# Redesigning a nanobody against a TfoX/Sxy family protein

The target is a TfoX/Sxy family protein from Pseudomonadota, possibly a single domain of it.

Target sequence: MRSALASRKGIVEKKMFGGYCWMLNGNMLCGVEVGRFMFRVGPTLEPAALARPGASPMDITGRPMRGFVWVSAPNALGADLDRWIDLASEYVGALPSK

Starting nanobody, numbered sequentially like the target: QVQLVESGGGLVQAGGSLRLSCAASGYTSSIEGMGWYRQAPGKERELVAGINDLFGRIYYADSVKGRFTISRDNAKNTVYLQMNSLKPEDTAVYYCAAQNYINSFNEYWGQGTQVTVSS

Predicted starting complex, target first:
Amino acid sequence: MRSALASRKGIVEKKMFGGYCWMLNGNMLCGVEVGRFMFRVGPTLEPAALARPGASPMDITGRPMRGFVWVSAPNALGADLDRWIDLASEYVGALPSK
Amino acid sequence: QVQLVESGGGLVQAGGSLRLSCAASGYTSSIEGMGWYRQAPGKERELVAGINDLFGRIYYADSVKGRFTISRDNAKNTVYLQMNSLKPEDTAVYYCAAQNYINSFNEYWGQGTQVTVSS
Repeated sequence: MRSALASRKGIVEKKMFGGYCWMLNGNMLCGVEVGRFMFRVGPTLEPAALARPGASPMDITGRPMRGFVWVSAPNALGADLDRWIDLASEYVGALPSK
Repeated sequence: QVQLVESGGGLVQAGGSLRLSCAASGYTSSIEGMGWYRQAPGKERELVAGINDLFGRIYYADSVKGRFTISRDNAKNTVYLQMNSLKPEDTAVYYCAAQNYINSFNEYWGQGTQVTVSS
């Protein structure tokens, strides 16, 4: 993740409880937990994102997190990781800067 | 804009129990994680337990698994740390922390509460 984001502007790494996240212009872009990645793709892109290999809905205490997806680590390696970051950047990059 | 106040620390004998509380006030609707860190003299601050609302998970340091339980009362914006089977190695200042990170990143800290475990 850090390597894939190193050349992108406006990225800041932050530590969360149990993982790390990366902020694009002050808005959450993606994150990592043991064995899987989280991507913020937004509600419009979420159905297409969930159709990709290794993607699954994010659920928080029995409630769906709209616009967020889990991706298993094997399905987010190399060029796949860059494609996931690009998809999330399309949504998050259009949000107001913080 | 978020204030955290810890309570429940004190002196306890090894094998005993304490329950820490952390009450959050202010703009608490944006809080997306709450938890506890501790710092012993001459050591770095370390995570003890945390609730991550985004990941929907609770995390514990290996050194406290099975002995400590974190819980939260959302109606009161209060997080608790039940500490059982306390050891002298648990002696530290315990800090409550709160985070928001979806639409901005902020981290808030309490002033800490001392826990001392005597042999």

All structures and outcomes here are computed predictions, and none has been tested experimentally.

## L54->F

L54->F is predicted to leave binding about the same, so the parent sequence stays. In CDR2, leucine rests against the target's M28, M38, M58 and F68, and phenylalanine also reaches M16 and M65. However, the nanobody's I102 loses its backbone hydrogen bonds and packing, which may cancel the gain.

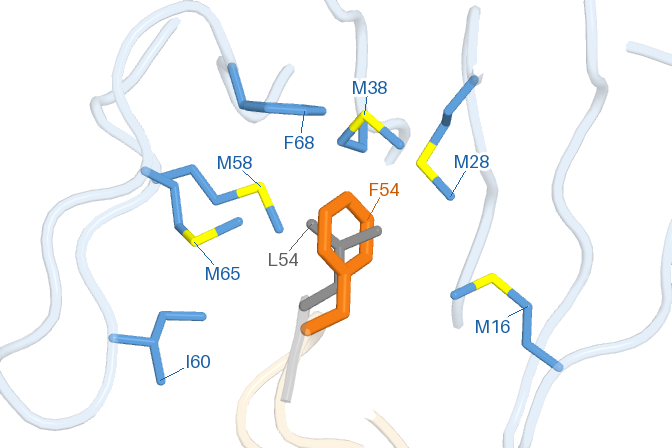
L54->F among target M16, M28, M38, M58, M65 and F68, with the old side chain gray, the new one orange and the target blue. Only one of the repeated predictions is pictured each time, with dashes for its possible hydrogen bonds; the text counts only contacts that most of the models share.

## L54->F + R57->K

Predicted binding hardly moves with L54->F + R57->K, and neither replacement is kept. Lysine preserves arginine's salt bridge to target E33. The phenylalanine again reaches more methionines, while the nanobody's I102 again loses its backbone bond to target M28.

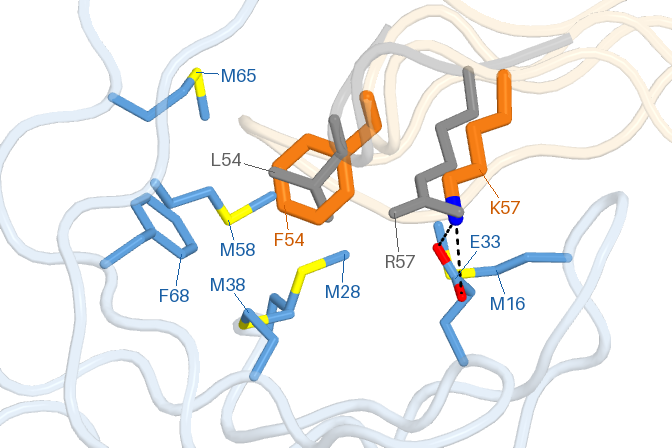
L54->F + R57->K with target M16, M28, E33, M38 and M65.

## S104->G

S104->G is predicted to boost binding and enters the parent sequence. The CDR3 serine only grazes target M23 and G26, whereas glycine forms a backbone-to-backbone hydrogen bond with G26. Neighboring F105 also gains packing against target K15 and C21. Glycine's flexibility probably lets the loop settle closer.

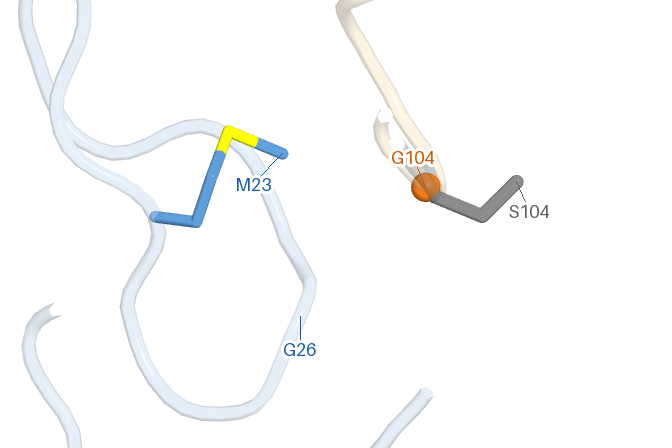
S104->G beside target M23 and G26.

## I31->L + N100->G + Y101->F + G104->S

This combination is predicted to diminish binding and is dropped. Nanobody positions 31 and 100 make no lasting contact before or after. F101 still lies against target M16 and M28 but lacks the hydroxyl that bonded to F17's backbone. Restoring serine removes the bond to target G26, and the nanobody's I102 loses its hold too. Any of these losses could contribute.

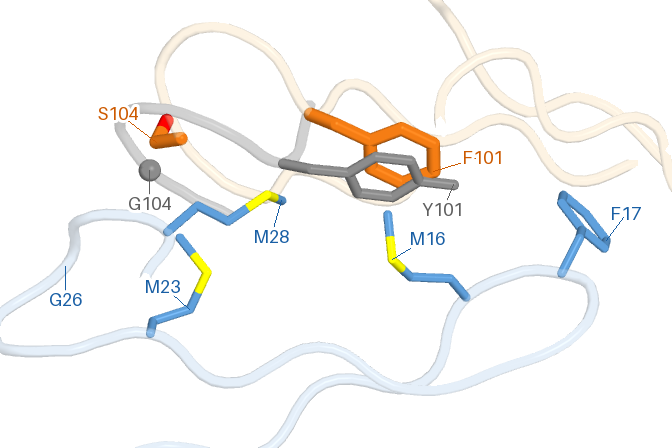
Y101->F and G104->S with target M16, F17, G26 and M28.

## N52->D + D53->E

Modelled binding diminishes with N52->D + D53->E, so the parent sequence stands. N52 in CDR2 hydrogen-bonds to the backbone of target F17. Aspartate, which lacks asparagine's donor group, stays close but loses that bond. Position 53 only brushes target I60 either way, while the nanobody's Y59 loses its contacts with target F17, G18 and E33.

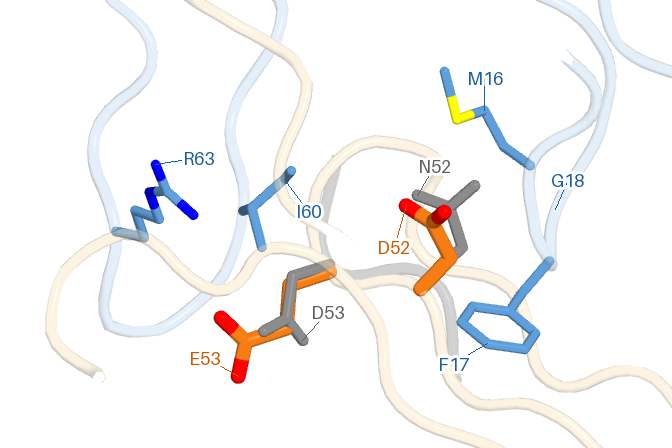
N52->D + D53->E near target F17, G18 and I60.

## S30->D + Y59->F + Q99->I + Y101->K

These replacements are predicted to diminish binding sharply and are discarded. No reliable bound arrangement emerges, so the new contacts are unknown. In the parent sequence, S30 is peripheral, but Y59, Q99 and Y101 all touch target F17. Removing both tyrosines' hydrogen bonds and putting a charge beside target M16 and M28 are plausible costs.

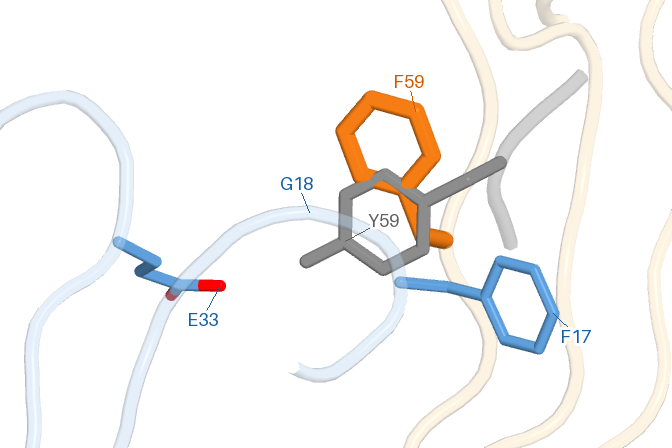
Y59->F with target F17, G18 and E33.

## D53->E + F55->H

D53->E + F55->H is expected to diminish binding and is not kept. Position 53 remains marginal. The nanobody's F55 lies against target M16, V32, E33 and W70, and the smaller, more polar histidine retains only E33 and W70. Its F105 also loses packing. This patch seems to prefer a hydrophobic ring.

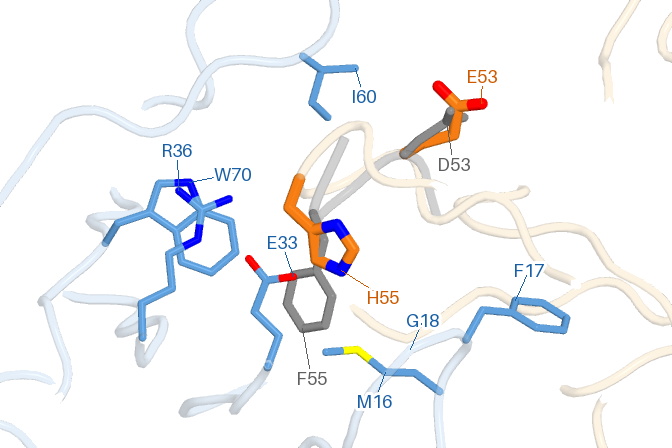
D53->E + F55->H with target M16, E33, I60 and W70.

## R57->N + Y101->N + I102->S + F105->W

The prediction here is diminished binding, and the parent sequence stays. N57 trades the salt bridge with target E33 for a hydrogen bond. N101 leaves target M16 and M28, and S102 gives up isoleucine's contacts with target M28, R40 and F68. W105 reaches target M16 but loses K15 and M23. The polar replacements probably sacrifice too much hydrophobic contact.

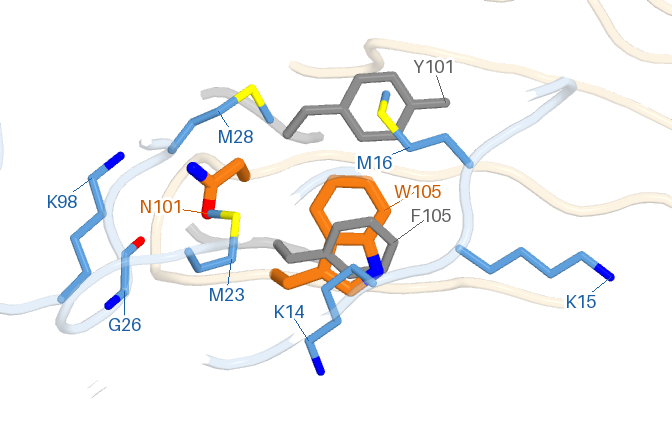
Y101->N and F105->W with target K14, K15, M16, M23 and M28.

## E32->R + G50->T + G56->K + N103->H

Predicted binding diminishes greatly with this set, which is dropped. The nanobody's E32 has no stable contact, its G50 and G56 skim target F17 and I60, and its N103 hydrogen-bonds to target R40. Larger side chains might crowd the glycine sites, but without a credible modelled complex the cause stays open.

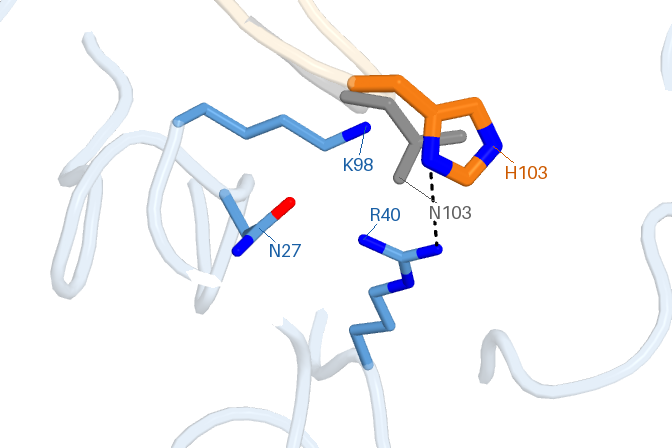
N103->H near target N27, R40 and K98.

## S30->R + I51->D + D53->M + N103->D

Together these are predicted to boost binding, and all join the parent sequence. D103 turns the hydrogen bond with target R40 into a salt bridge, while R30, D51 and M53 touch the target little or not at all. The nanobody's F55 also shifts toward target G31, M38 and M58. The charge pair is an appealing explanation, though this trial does not isolate it.

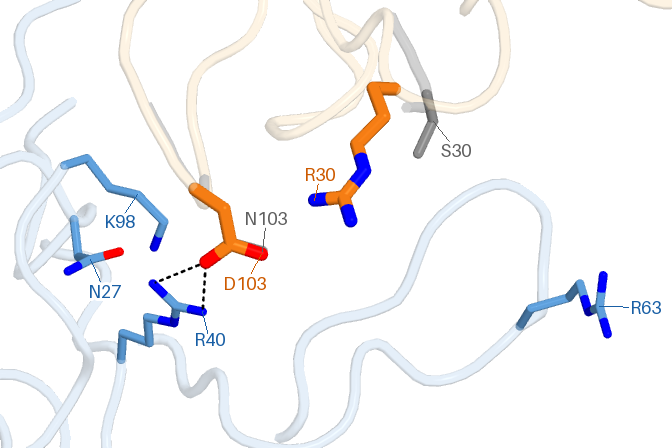
S30->R and N103->D with target R40, R63 and K98.

## M34->W

M34->W is predicted to diminish binding and is left behind. Either side chain at this CDR1 position scarcely meets target F17. Yet the nanobody's Q99 and Y101 lose their hydrogen bonds to F17's backbone, and its N52 loses packing there, suggesting that the extra bulk disturbs the pocket indirectly.

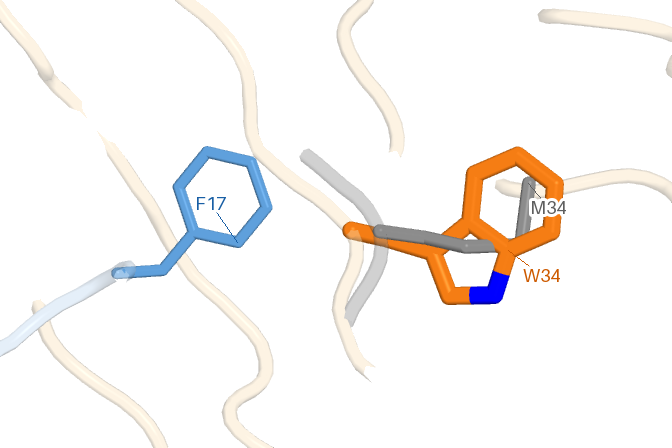
M34->W near target F17.

## N52->D

On its own, N52->D is predicted to diminish binding steeply, and it is rejected. Aspartate bonds to the backbone of target G18 instead of F17, and the nanobody's Q99 and Y101 also lose their bonds to F17. A negative charge appears to fit this network poorly.

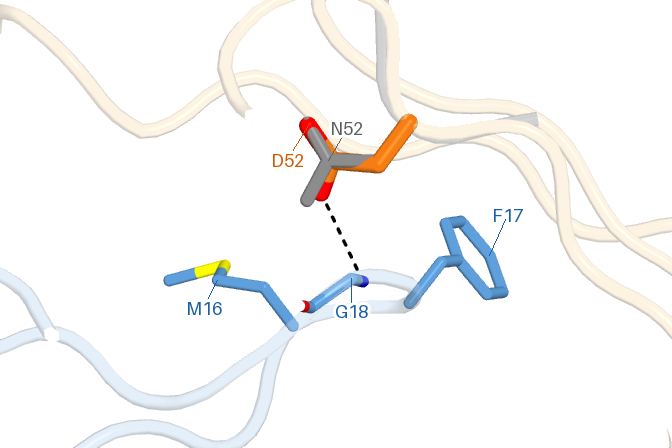
N52->D with target M16, F17 and G18.

## N52->H

Computed binding diminishes with N52->H, so asparagine stays. Histidine keeps the bond to target F17's backbone and adds contact with M16, but the nanobody's Q99 and Y101 again lose their bonds to F17. The position seems to need a compact shape as well as a donor.

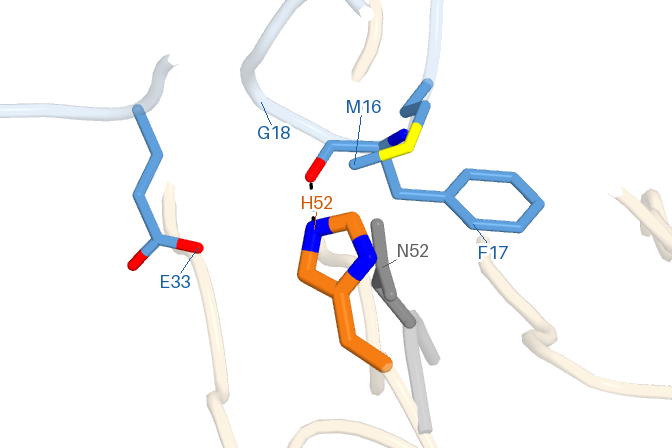
N52->H with target M16, F17, G18 and E33.

## F55->E + I102->V

F55->E + I102->V is predicted to diminish binding severely and is not adopted. V102 keeps isoleucine's contacts. E55 abandons the ring's packing against target M16, G31, M38, M58 and W70 and puts a negative charge next to target E33. That makes glutamate the likelier cause, although it is not tested alone.

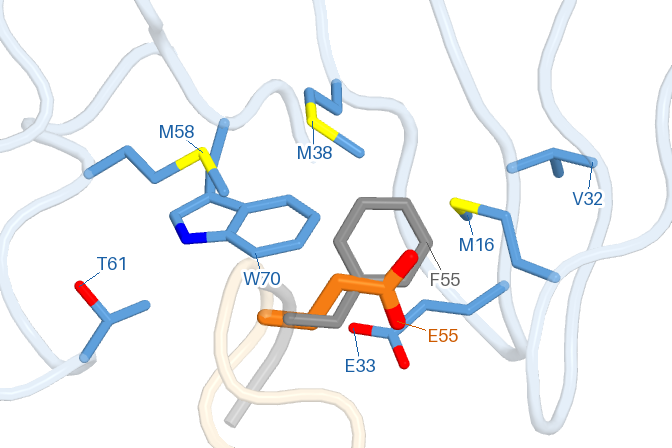
F55->E with target M16, E33, M38, M58 and W70.

## D103->W

D103->W is expected to diminish binding, and aspartate remains. Tryptophan forfeits the salt bridge and only skims target G26, R40 and K98. Next door, the nanobody's G104 loses its bond to target G26. Charge and a small size seem more useful here than bulk.

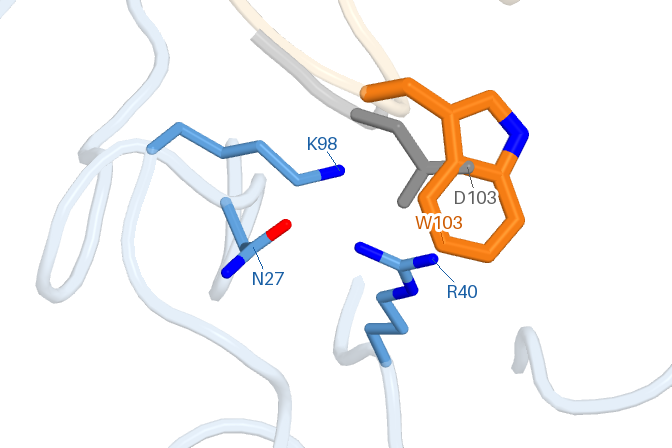
D103->W near target N27, R40 and K98.

## R57->K + F105->Y

Modelled binding gets a boost from R57->K + F105->Y, and both enter the parent sequence. K57 keeps the salt bridge to target E33, though it sits near the positive R36. Y105 preserves the ring's packing on target K14, K15, C21 and M23 and adds a hydrogen bond to K15's backbone. Lysine made little difference alongside L54->F, which points to the tyrosine without proving it.

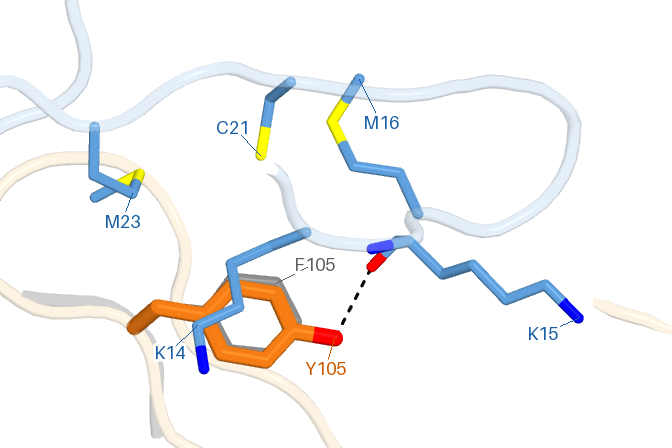
F105->Y with target K14, K15, C21 and M23.

## G56->E + Y59->D + A97->D + Y105->V

This group is predicted to diminish binding heavily and is discarded. E56 gains contacts with target I60 and T61, but D59 loses tyrosine's contacts with target F17 and E33, and V105 loses target K15 and C21. D97 places a charge near target F17. The missing rings and added acids may both hurt.

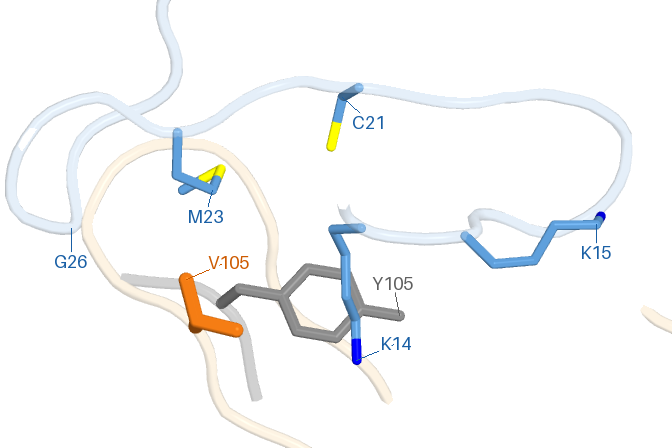
Y105->V with target K14, K15, C21 and M23.

## D51->L + L54->P + Y101->V + I102->F

A large drop in binding is predicted for these replacements, and none is kept. No dependable complex emerges to explain it. The nanobody's D51 is marginal, but its L54, Y101 and I102 all contact target M28, so altering them together may dismantle the center of the interface.

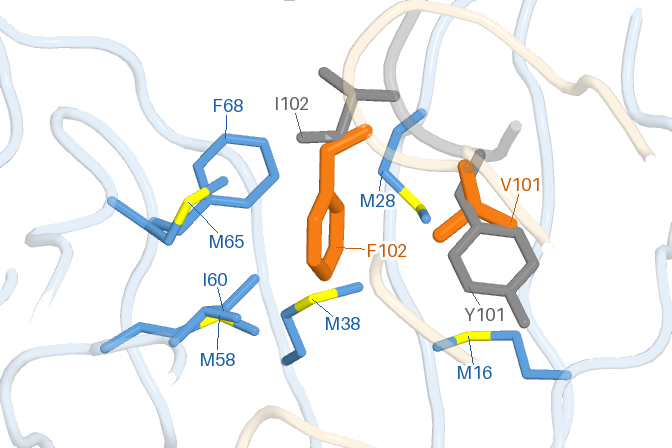
Y101->V and I102->F with target M16, M28, M38 and F68.

## The best design and what the target wants

The best design carries S30->R + I51->D + D53->M + R57->K + N103->D + S104->G + F105->Y. It is predicted to bind far better than the starting nanobody, with moderate confidence in the modelled interface.

Final sequence: QVQLVESGGGLVQAGGSLRLSCAASGYTSRIEGMGWYRQAPGKERELVAGDNMLFGKIYYADSVKGRFTISRDNAKNTVYLQMNSLKPEDTAVYYCAAQNYIDGYNEYWGQGTQVTVSS

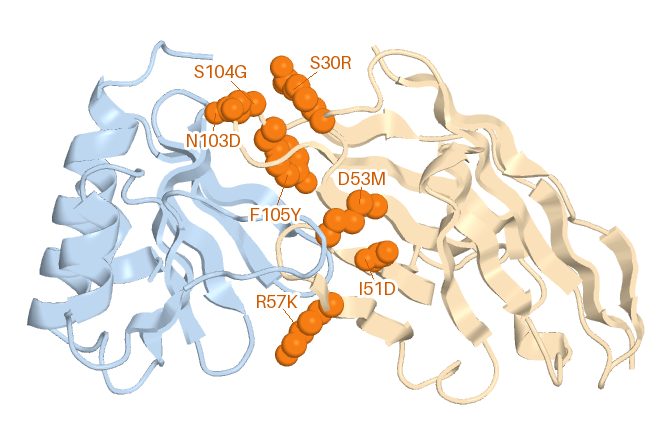
The whole final complex, with the target pale blue, the nanobody pale orange and side chains that differ from the start as orange spheres.

The predictions favor a snug pocket for target F17, built from the nanobody's framework Y37 and L47 together with N52, Y59, Q99 and Y101. Asparagine fares best of the residues tried at 52, and the tyrosines supply both packing and hydrogen bonds. The target's methionine-rich surface appears to want hydrophobic partners: leucine or phenylalanine at nanobody position 54, phenylalanine at 55 and isoleucine at 102.

They also favor complementary charges, with a positive residue at nanobody position 57 for target E33 and aspartate at 103 for target R40. Glycine at 104 lets the backbone pair with target G26, and tyrosine at 105 both packs and bonds to target K15.

The predictions argue against acids at nanobody positions 52 and 55, tryptophan at 34 or 103, and trading the interface's aromatic rings for small or charged side chains. Added contact is unlikely to help if it costs the backbone hydrogen bonds nearby.